Designing a minibinder against a HicB-like antitoxin

The binder covers a patch of the HicB-like antitoxin made of neighbouring strands, part of a helix and the adjoining loops. This surface mixes acidic side chains with hydrophobic and aromatic ones. The binder, a helical protein of 64 residues, meets it with its first and third helices.

Target sequence: MNYTATVTREGDMWLAEVPGLPGAHAYARTLSRLREELTDAVILSADLDDDADVGIEFQLDPKSTNQLIIDAFEVARQRVALRDKECQVVRQTAAVAKKLIADGWSVRDAAGALDVTPGRISQLVKQ

Starting binder: MSRDPWERIARELIEELLKIAEDEEEREEVYRLREALETRPDSMGVAIDLSRLYHRLKRKRRRR

Predicted complex (target, then binder):
């Protein structure tokens, strides 16, 4: 289960809430603890199993005015976007590799076209 | 108004607490914190107290 939480800095505390999920609020001095507290709150509010796999994406409150916090969250968002794009490209590479091999391309030519090693082509088409 | 995120969260928690409170003792705990929200200058502290109460009552229901 994946949830998006809005995060605000208030004094020396972080506050998080999941919009549309009543009671899913958390507060902590650190973001690491905030994530733990919010996970517990979501499990309770959504009546999930105690061992449920809960994913939380933090988004900074758009009304935030602290530029350093804004910059930090923007960098973190960019890092997540890069990881997501990489996963997307890996899936696309595997799909195209399978099609190239099925169309009769050699492993070496498929590797050259996709800019990966021939060993990587062999691994991807096996998926 | 609702520019204070702690006050908004506190009021939401009061609503949720009254939905799940099962006896007068539990409702009285909610009423005390509701009054505290109107009289105390520390809305963050009240919201934290309400959050702890909500967590405790939800956990109590799961153990049944």
């Amino acid at each position: 289960m994946n949830y998006t939480a809005t995060v605000t800095r208030e004094g020396d505390m972080w506050l998080a809430e999941v919009p549309g999920l009543p009671g899913a609020h958390a507060y902590a001095r650190t973001l690491s603890r905030l994530r733990e507290e919010l996970t517990d709150a979501v499990i309770l509010s959504a009546d999930l199993d105690d061992d449920a796999d809960v994913g939380i994406e933090f988004q900074l409150d758009p009304k935030s005015t602290n530029q350093l916090i804004i910059d930090a969250f923007e960098v973190a968002r960019q890092r997540v976007a890069l990881r997501d794009k990489e996963c997307q490209v890996v899936r696309q590479t595997a799909a195209v590799a399978k099609k190239l091999i099925a169309d009769g391309w050699s492993v070496r030519d498929a590797a050259g076209a996709l800019d990966v090693t021939p060993g990587r082509i062999s691994q991807l088409v096996k998926q | 108004m609702s520019r204070d995120p702690w006050e908004r969260i506190a009021r939401e928690l009061i609503e949720e607490l009254l939905k799940i409170a099962e006896d007068e003792e539990e409702r009285e705990e909610v009423y005390r914190l509701r009054e505290a929200l109107e009289t105390r200058p520390d809305s963050m502290g009240v919201a934290i107290d309400l959050s702890r109460l909500y967590h405790r009552l939800k956990r109590k229901r799961r153990r049944r």

Nothing here is tested at the bench, so every structure and every change in binding is a computed prediction. Each candidate is made from the current lead, which at first is the starting binder. Substitutions always refer to the binder.

1. With R8K+E16V, is binding tightened or loosened? Result: Seemingly neither, in the prediction, so the lead is unchanged. In helix 1, lysine keeps the positive charge of Arg8 and its salt bridge to target Glu17, while valine rests against target Pro22 as Glu16 does. New contacts from binder Trp6 to target Met13 and binder Tyr54 to target Ser45 bring no evident gain.

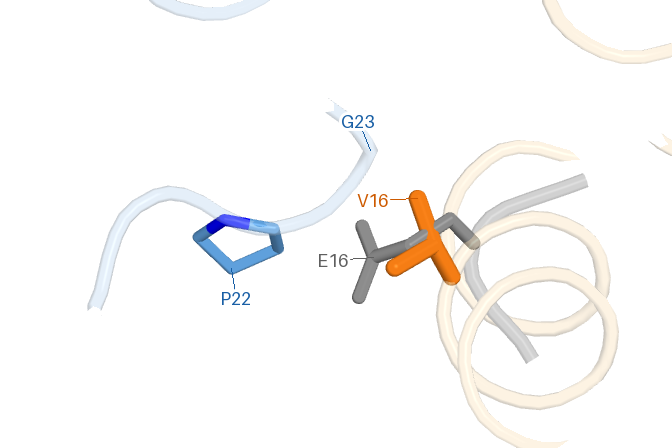
E16V is shown with the old side chain in gray, the new one in orange, and target Pro22 and Gly23 in blue. Each close-up shows one of several predicted models, with close polar atoms joined by dashes; only those that persist from model to model count as bonds in the text.

2. Consider D23T. Does it raise, lower, or preserve binding? Result: It preserves predicted binding and is not adopted. Neither aspartate nor threonine at this loop position makes lasting contact with the target.

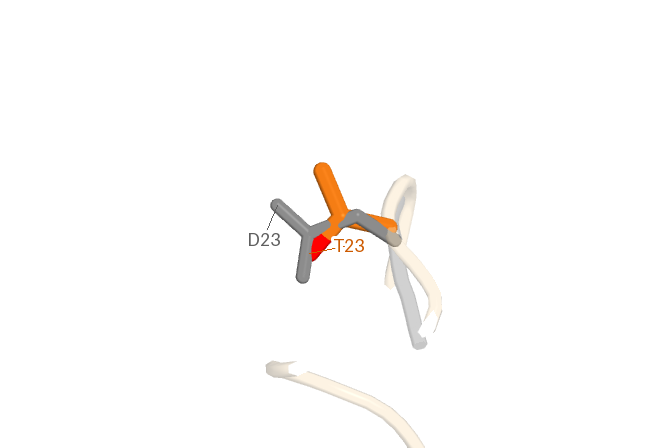
D23T is shown with no target residue near enough to draw.

3. In which direction does I48L push binding? Result: Nowhere; modelled binding stays put, as does the lead. Both isomers lie against target Tyr27 from helix 3, and probably offer its ring a similar hydrophobic surface.

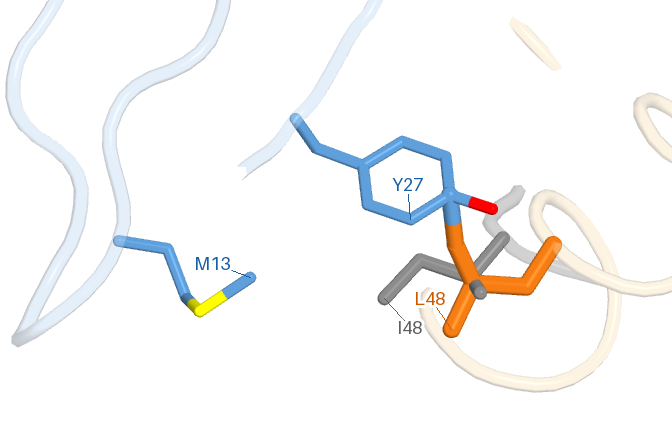
I48L appears with target Met13 and Tyr27.

4. Would you keep the Y54F variant or drop it? Result: Either way; computed binding doesn't shift, and tyrosine stays. Phenylalanine keeps this helix 3 contact with target Gly23 and also reaches target Pro22, suggesting that the hydroxyl is dispensable.

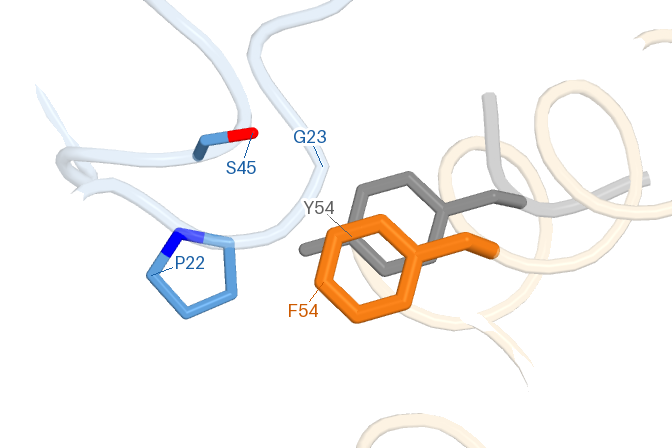
Y54F appears with target Pro22, Gly23 and Ser45.

5. Can you tell me whether P5F improves or worsens binding? Result: Neither; it looks neutral in the model and is set aside. Early in helix 1, proline touches target Glu10 and Leu15. The larger ring keeps Leu15 and trades Glu10 for Glu17, apparently an even exchange.

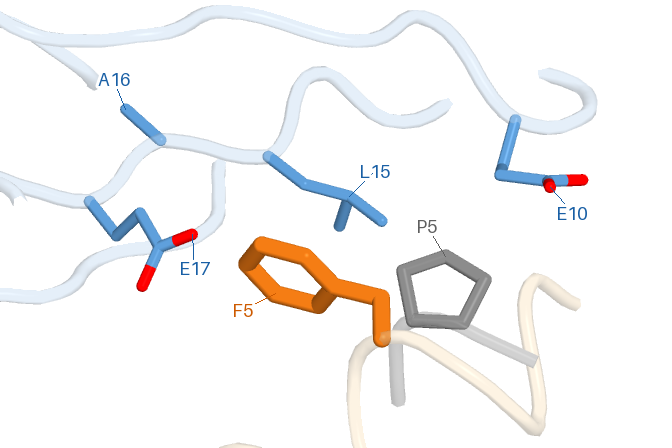
P5F is drawn with target Glu10, Leu15, Ala16 and Glu17.

6. What does H55T do to the strength of the complex? Result: Nothing notable is predicted, and the lead stands. Threonine, though smaller, maintains the histidine's contact from helix 3 to Leu44 on the target helix.

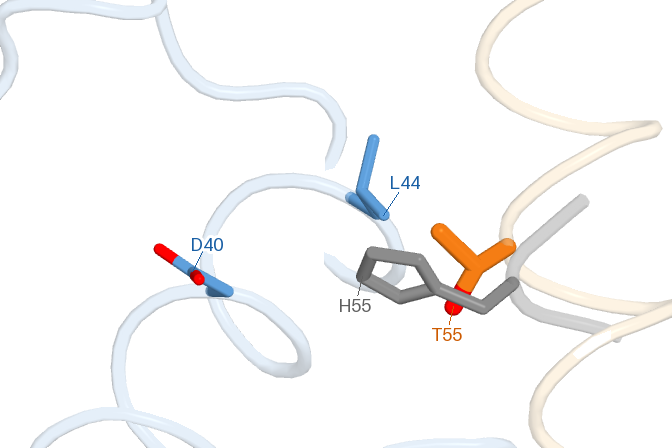
H55T is drawn with target Asp40 and Leu44.

7. With R8M+I48A, is binding tightened or loosened? Result: Loosened, by the look of the model, so the pair is dropped. In the lead, binder Arg8 pairs with target Glu17 and binder Ile48 leans on target Tyr27. Methionine has no charge and alanine little reach, so either could be responsible. The candidate cannot be placed reliably on the target, leaving its contacts unknown.

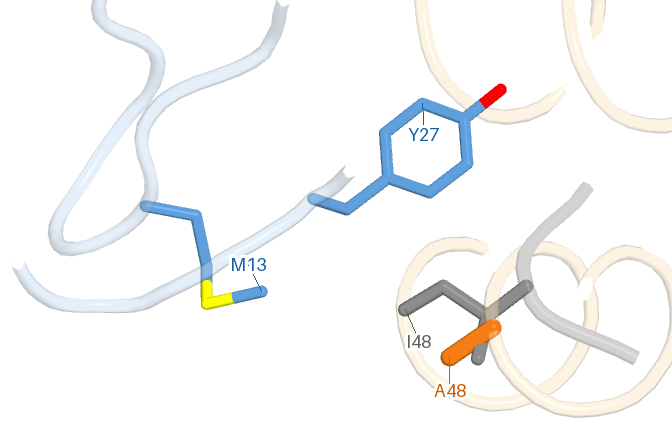
I48A is shown with target Met13 and Tyr27.

8. Consider I48F. Does it raise, lower, or preserve binding? Result: It preserves computed binding, and isoleucine remains. Phenylalanine meets target Tyr27 just as isoleucine and leucine do, so this site seems to accept sizeable hydrophobic side chains of several shapes.

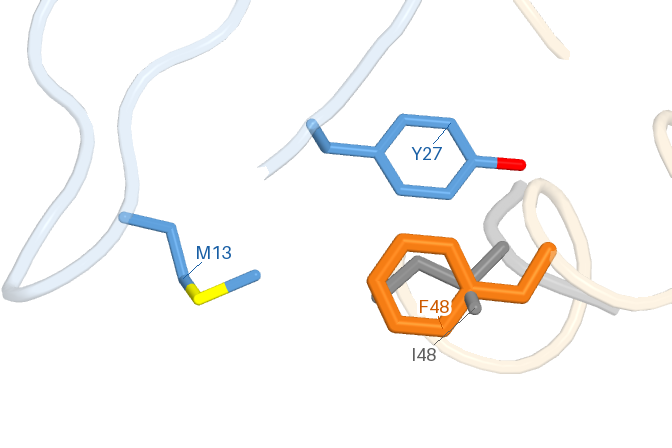
I48F is shown with target Met13 and Tyr27.

9. In which direction does S51T+H55W push binding? Result: Nowhere, according to the prediction, and neither substitution is kept. In helix 3, Ser51 grazes target His25 and Tyr27, while threonine grazes only Tyr27. Tryptophan adds target Ala41 to the Leu44 contact, and binder Glu12 no longer sits near the like charge of target Glu17, all without clear benefit.

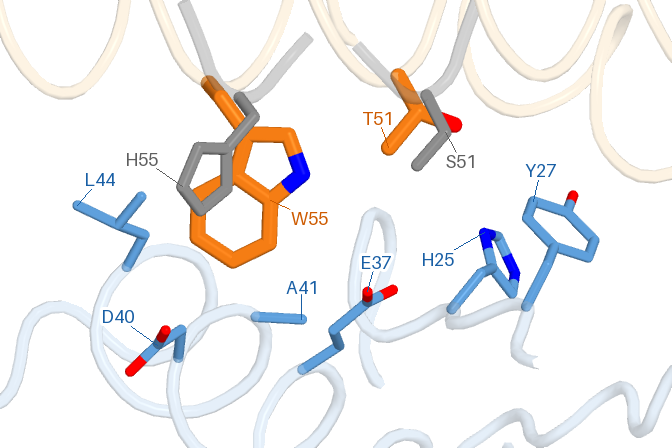
S51T+H55W appears with target residues including His25, Tyr27, Ala41 and Leu44.

10. Would you keep the L13T variant or drop it? Result: Either way; expected binding doesn't shift, so leucine stays. In helix 1, threonine replaces packing against target His25 with a hydrogen bond, and binder Ser51 also bonds to that histidine. The polar gains may simply offset the lost packing.

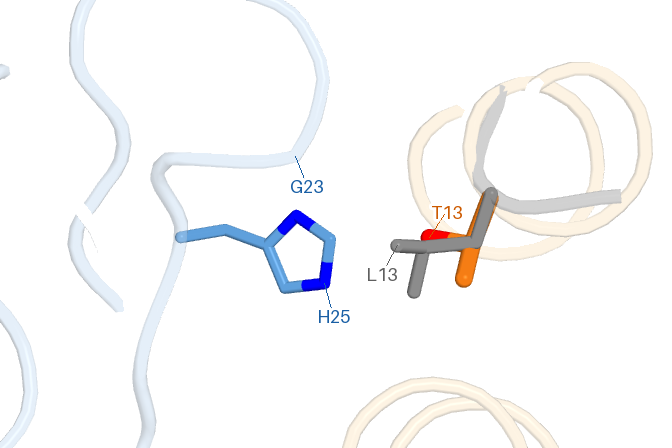
L13T appears with target Gly23 and His25.

11. Can you tell me whether H55W alone improves or worsens binding? Result: Neither; it is predicted to be neutral, and the lead holds. Tryptophan again covers target Ala41 as well as Leu44, so extra hydrophobic bulk here seems to earn little.

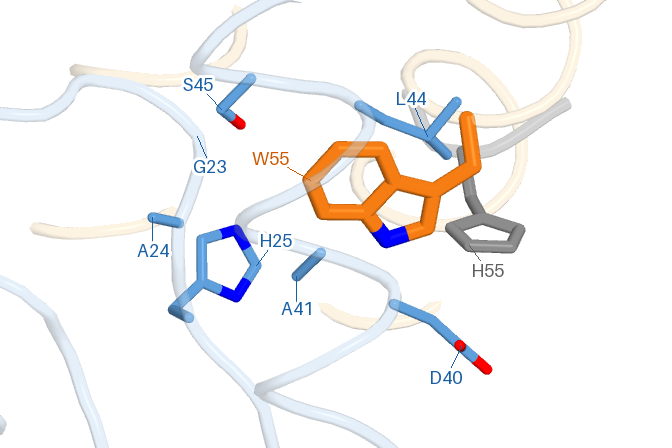
H55W is drawn with target residues including Gly23, His25, Ala41 and Leu44.

12. What does E12K+Y54K do to the strength of the complex? Result: It weakens the modelled complex and is discarded. In the lead, Glu12 of helix 1 hydrogen-bonds to target His25 while lying near target Glu17, and binder Tyr54 covers target Gly23. Lysine at 12 might be expected to relieve charge repulsion, but losing the hydrogen bond or the ring at 54 may cost more. No trustworthy bound arrangement emerges to settle this.

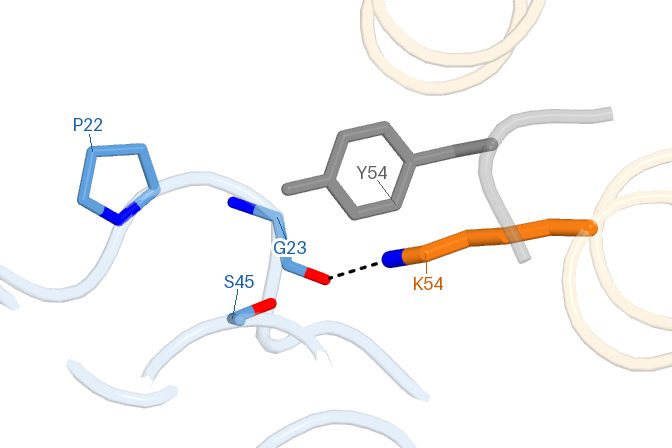
Y54K is drawn with target Pro22, Gly23 and Ser45.

13. With H55R+K58F, is binding tightened or loosened? Result: Loosened, in the prediction, so the lead is retained. Binder His55 and Lys58, both in helix 3, touch target Leu44, and the lysine forms a salt bridge with target Asp47. Phenylalanine cannot supply that bridge, which may explain the loss. However, the candidate's placement is uncertain, and this pair does not separate the two effects.

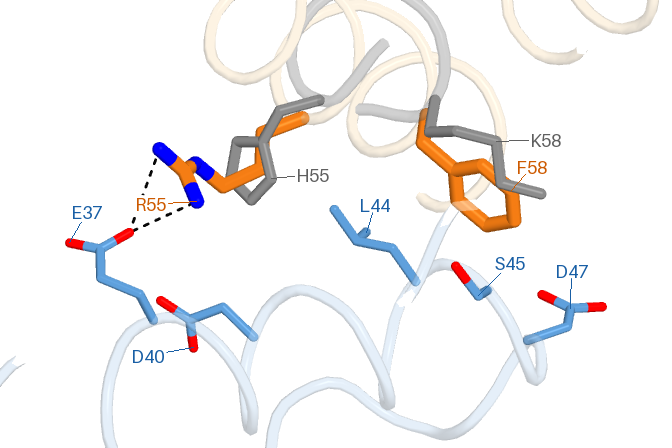
H55R+K58F is shown with target residues including Leu44, Ser45 and Asp47.

14. Consider S51T+R62K. Does it raise, lower, or preserve binding? Result: It raises predicted binding, and this candidate becomes the current lead. Near the end of helix 3, lysine repeats the arginine's hydrogen bond to the backbone of target Leu48 and its salt bridge to target Asp50. Binder Thr51 only brushes target His25. These similar contacts do not explain the gain, and neither substitution can claim it alone.

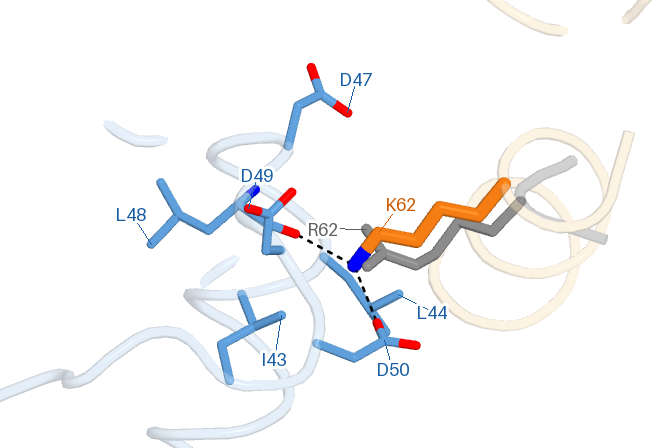
R62K is shown with target residues including Asp47, Leu48, Asp49 and Asp50.

15. In which direction does L37H push binding? Result: Upward, as computed, so His37 joins the current lead. Neither leucine nor histidine at this helix 2 position steadily touches the target. The close approach of binder Glu12 to target Glu17 disappears, but that also happens without benefit in candidate 9, so the cause is unclear.

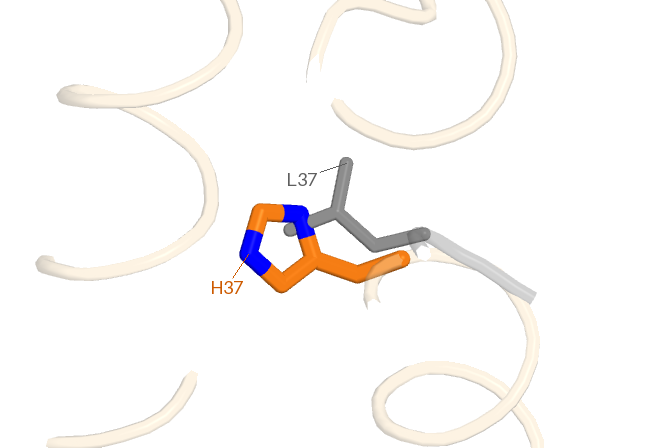
L37H is shown with no target residue near enough to draw.

16. Would you keep the H55R variant or drop it? Result: Keep it; predicted binding improves greatly, making this the current lead. In the preceding lead, binder His55 hydrogen-bonds to the backbone of target Gly23 and touches target Ala41 and Leu44. Arginine gives up Ala41, keeps the others and also bonds to the backbone of target His25. Binder Thr51 switches its hydrogen bond from target Tyr27 to His25, binder Ile9 shifts from target Leu15 to Glu17, and binder Trp6 leaves target Glu10. Arginine's long reach and hydrogen-donating tip probably suit this exposed backbone. That casts suspicion on K58F in candidate 13, although the surrounding sequence differs.

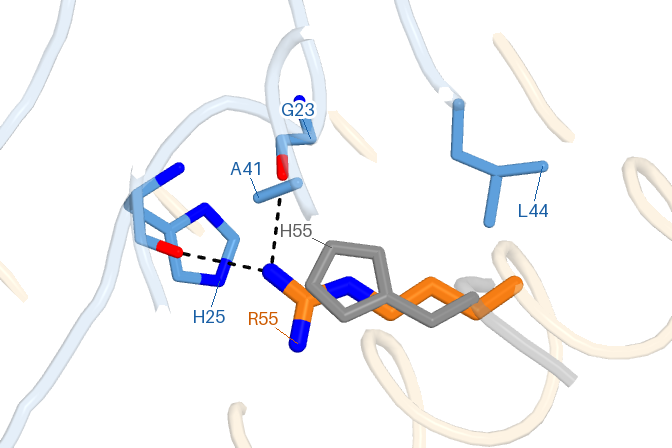
H55R appears with target Gly23, His25, Ala41 and Leu44.

17. Can you tell me whether R55I improves or worsens binding? Result: It worsens modelled binding sharply, so arginine stays. Isoleucine rests on target Ala41 and Leu44, but its side chain cannot hydrogen-bond to the backbone of Gly23 or His25. Binder Thr51 returns from target His25 to Tyr27, the helix 1 shifts reverse, and binder Lys58 loses touch with target Ser45. Hydrophobic contact alone appears unable to replace the polar network.

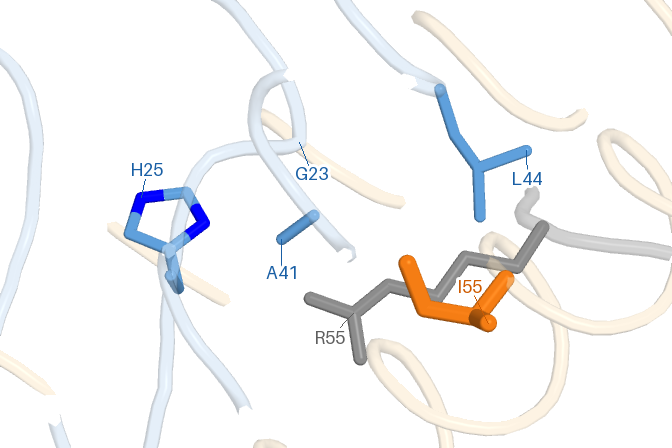
R55I appears with target Gly23, His25, Ala41 and Leu44.

18. What does P5I+M44V do to the strength of the complex? Result: Nothing notable in the prediction, so the pair is left out. Isoleucine touches target Leu15 as proline does, and binder position 44 in helix 3 has no lasting contact either way. Binder Ser2 and Trp6 pick up target Glu10 while binder Ile9 loses target Glu17, with little apparent net effect.

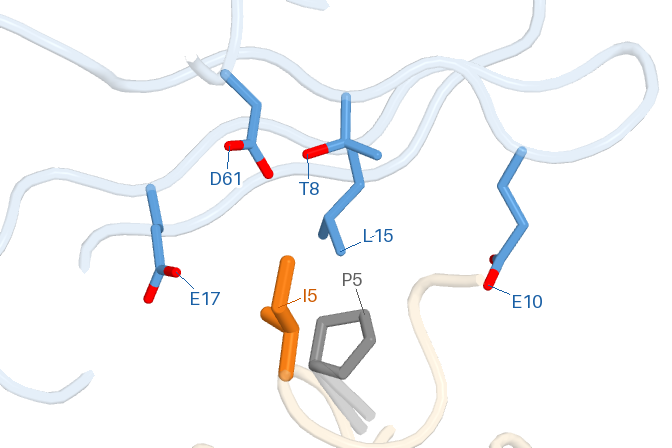
P5I is drawn with target residues including Glu10, Leu15 and Glu17.

19. With T51I, is binding tightened or loosened? Result: Loosened, by the look of the model, so threonine stays. Isoleucine lies against target His25 and Tyr27 but lacks the hydroxyl that bonds to His25. Binder Arg55 also loses its bond to target Gly23, and binder Trp6 leaves target Tyr27. Binder Glu12 gains a bond to target His25 but again approaches the like charge of Glu17. The small polar threonine probably helps hold its neighbours' contacts in place.

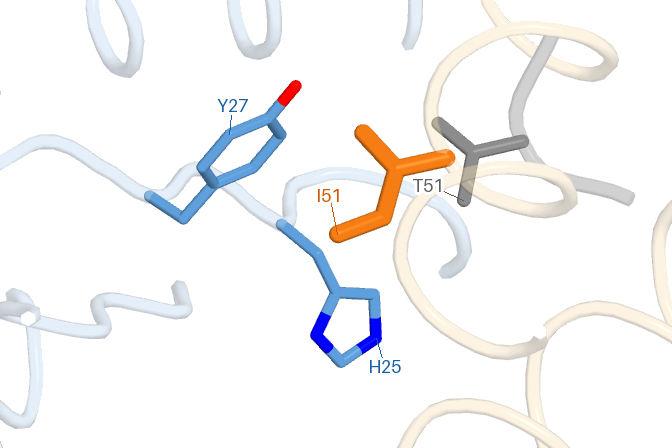
T51I is drawn with target His25 and Tyr27.

The best design overall is candidate 16, which carries L37H+S51T+H55R+R62K and is predicted to bind far better than the starting binder.

Final binder: MSRDPWERIARELIEELLKIAEDEEEREEVYRLREAHETRPDSMGVAIDLTRLYRRLKRKRKRR

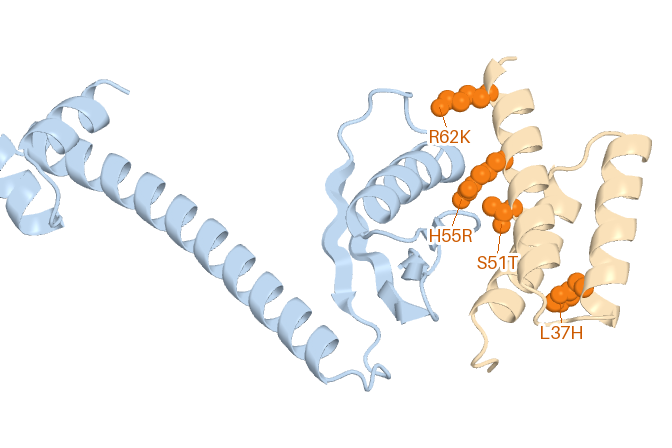
The final complex shows the target in pale blue, the binder in pale orange and the side chains that differ from the start as orange spheres.

What does this target want from a binder? Above all, the predictions favor hydrogen bonds from helix 3 to the region around target Gly23 and His25. Arginine at binder position 55 reaches the backbone there while lying against target Leu44, and threonine at binder position 51 bonds to His25. Isoleucine is disfavored at both positions, especially 55, where tryptophan also offers no advantage over histidine.

Around that centre, the favored design sets positive side chains against the target's acids: binder Arg8 with Glu17, Lys58 with Asp47, and Lys62 with Asp50. Either arginine or lysine can form the bridge at 8 and 62. Further packing comes from binder Trp6 on target Leu15 and Tyr27, binder Ile9 on target Glu17 and His25, and an aromatic ring at binder position 54 over target Gly23. Binder His37 is also favored, for reasons the contacts do not reveal.

The predictions tolerate some variety at binder positions 5, 13 and 16, and among large hydrophobic residues at 48. They argue for caution about removing the positive charge at 8 or 58, shrinking 48 to alanine, or placing lysine at 12 or 54, although each of these warnings comes from a paired substitution.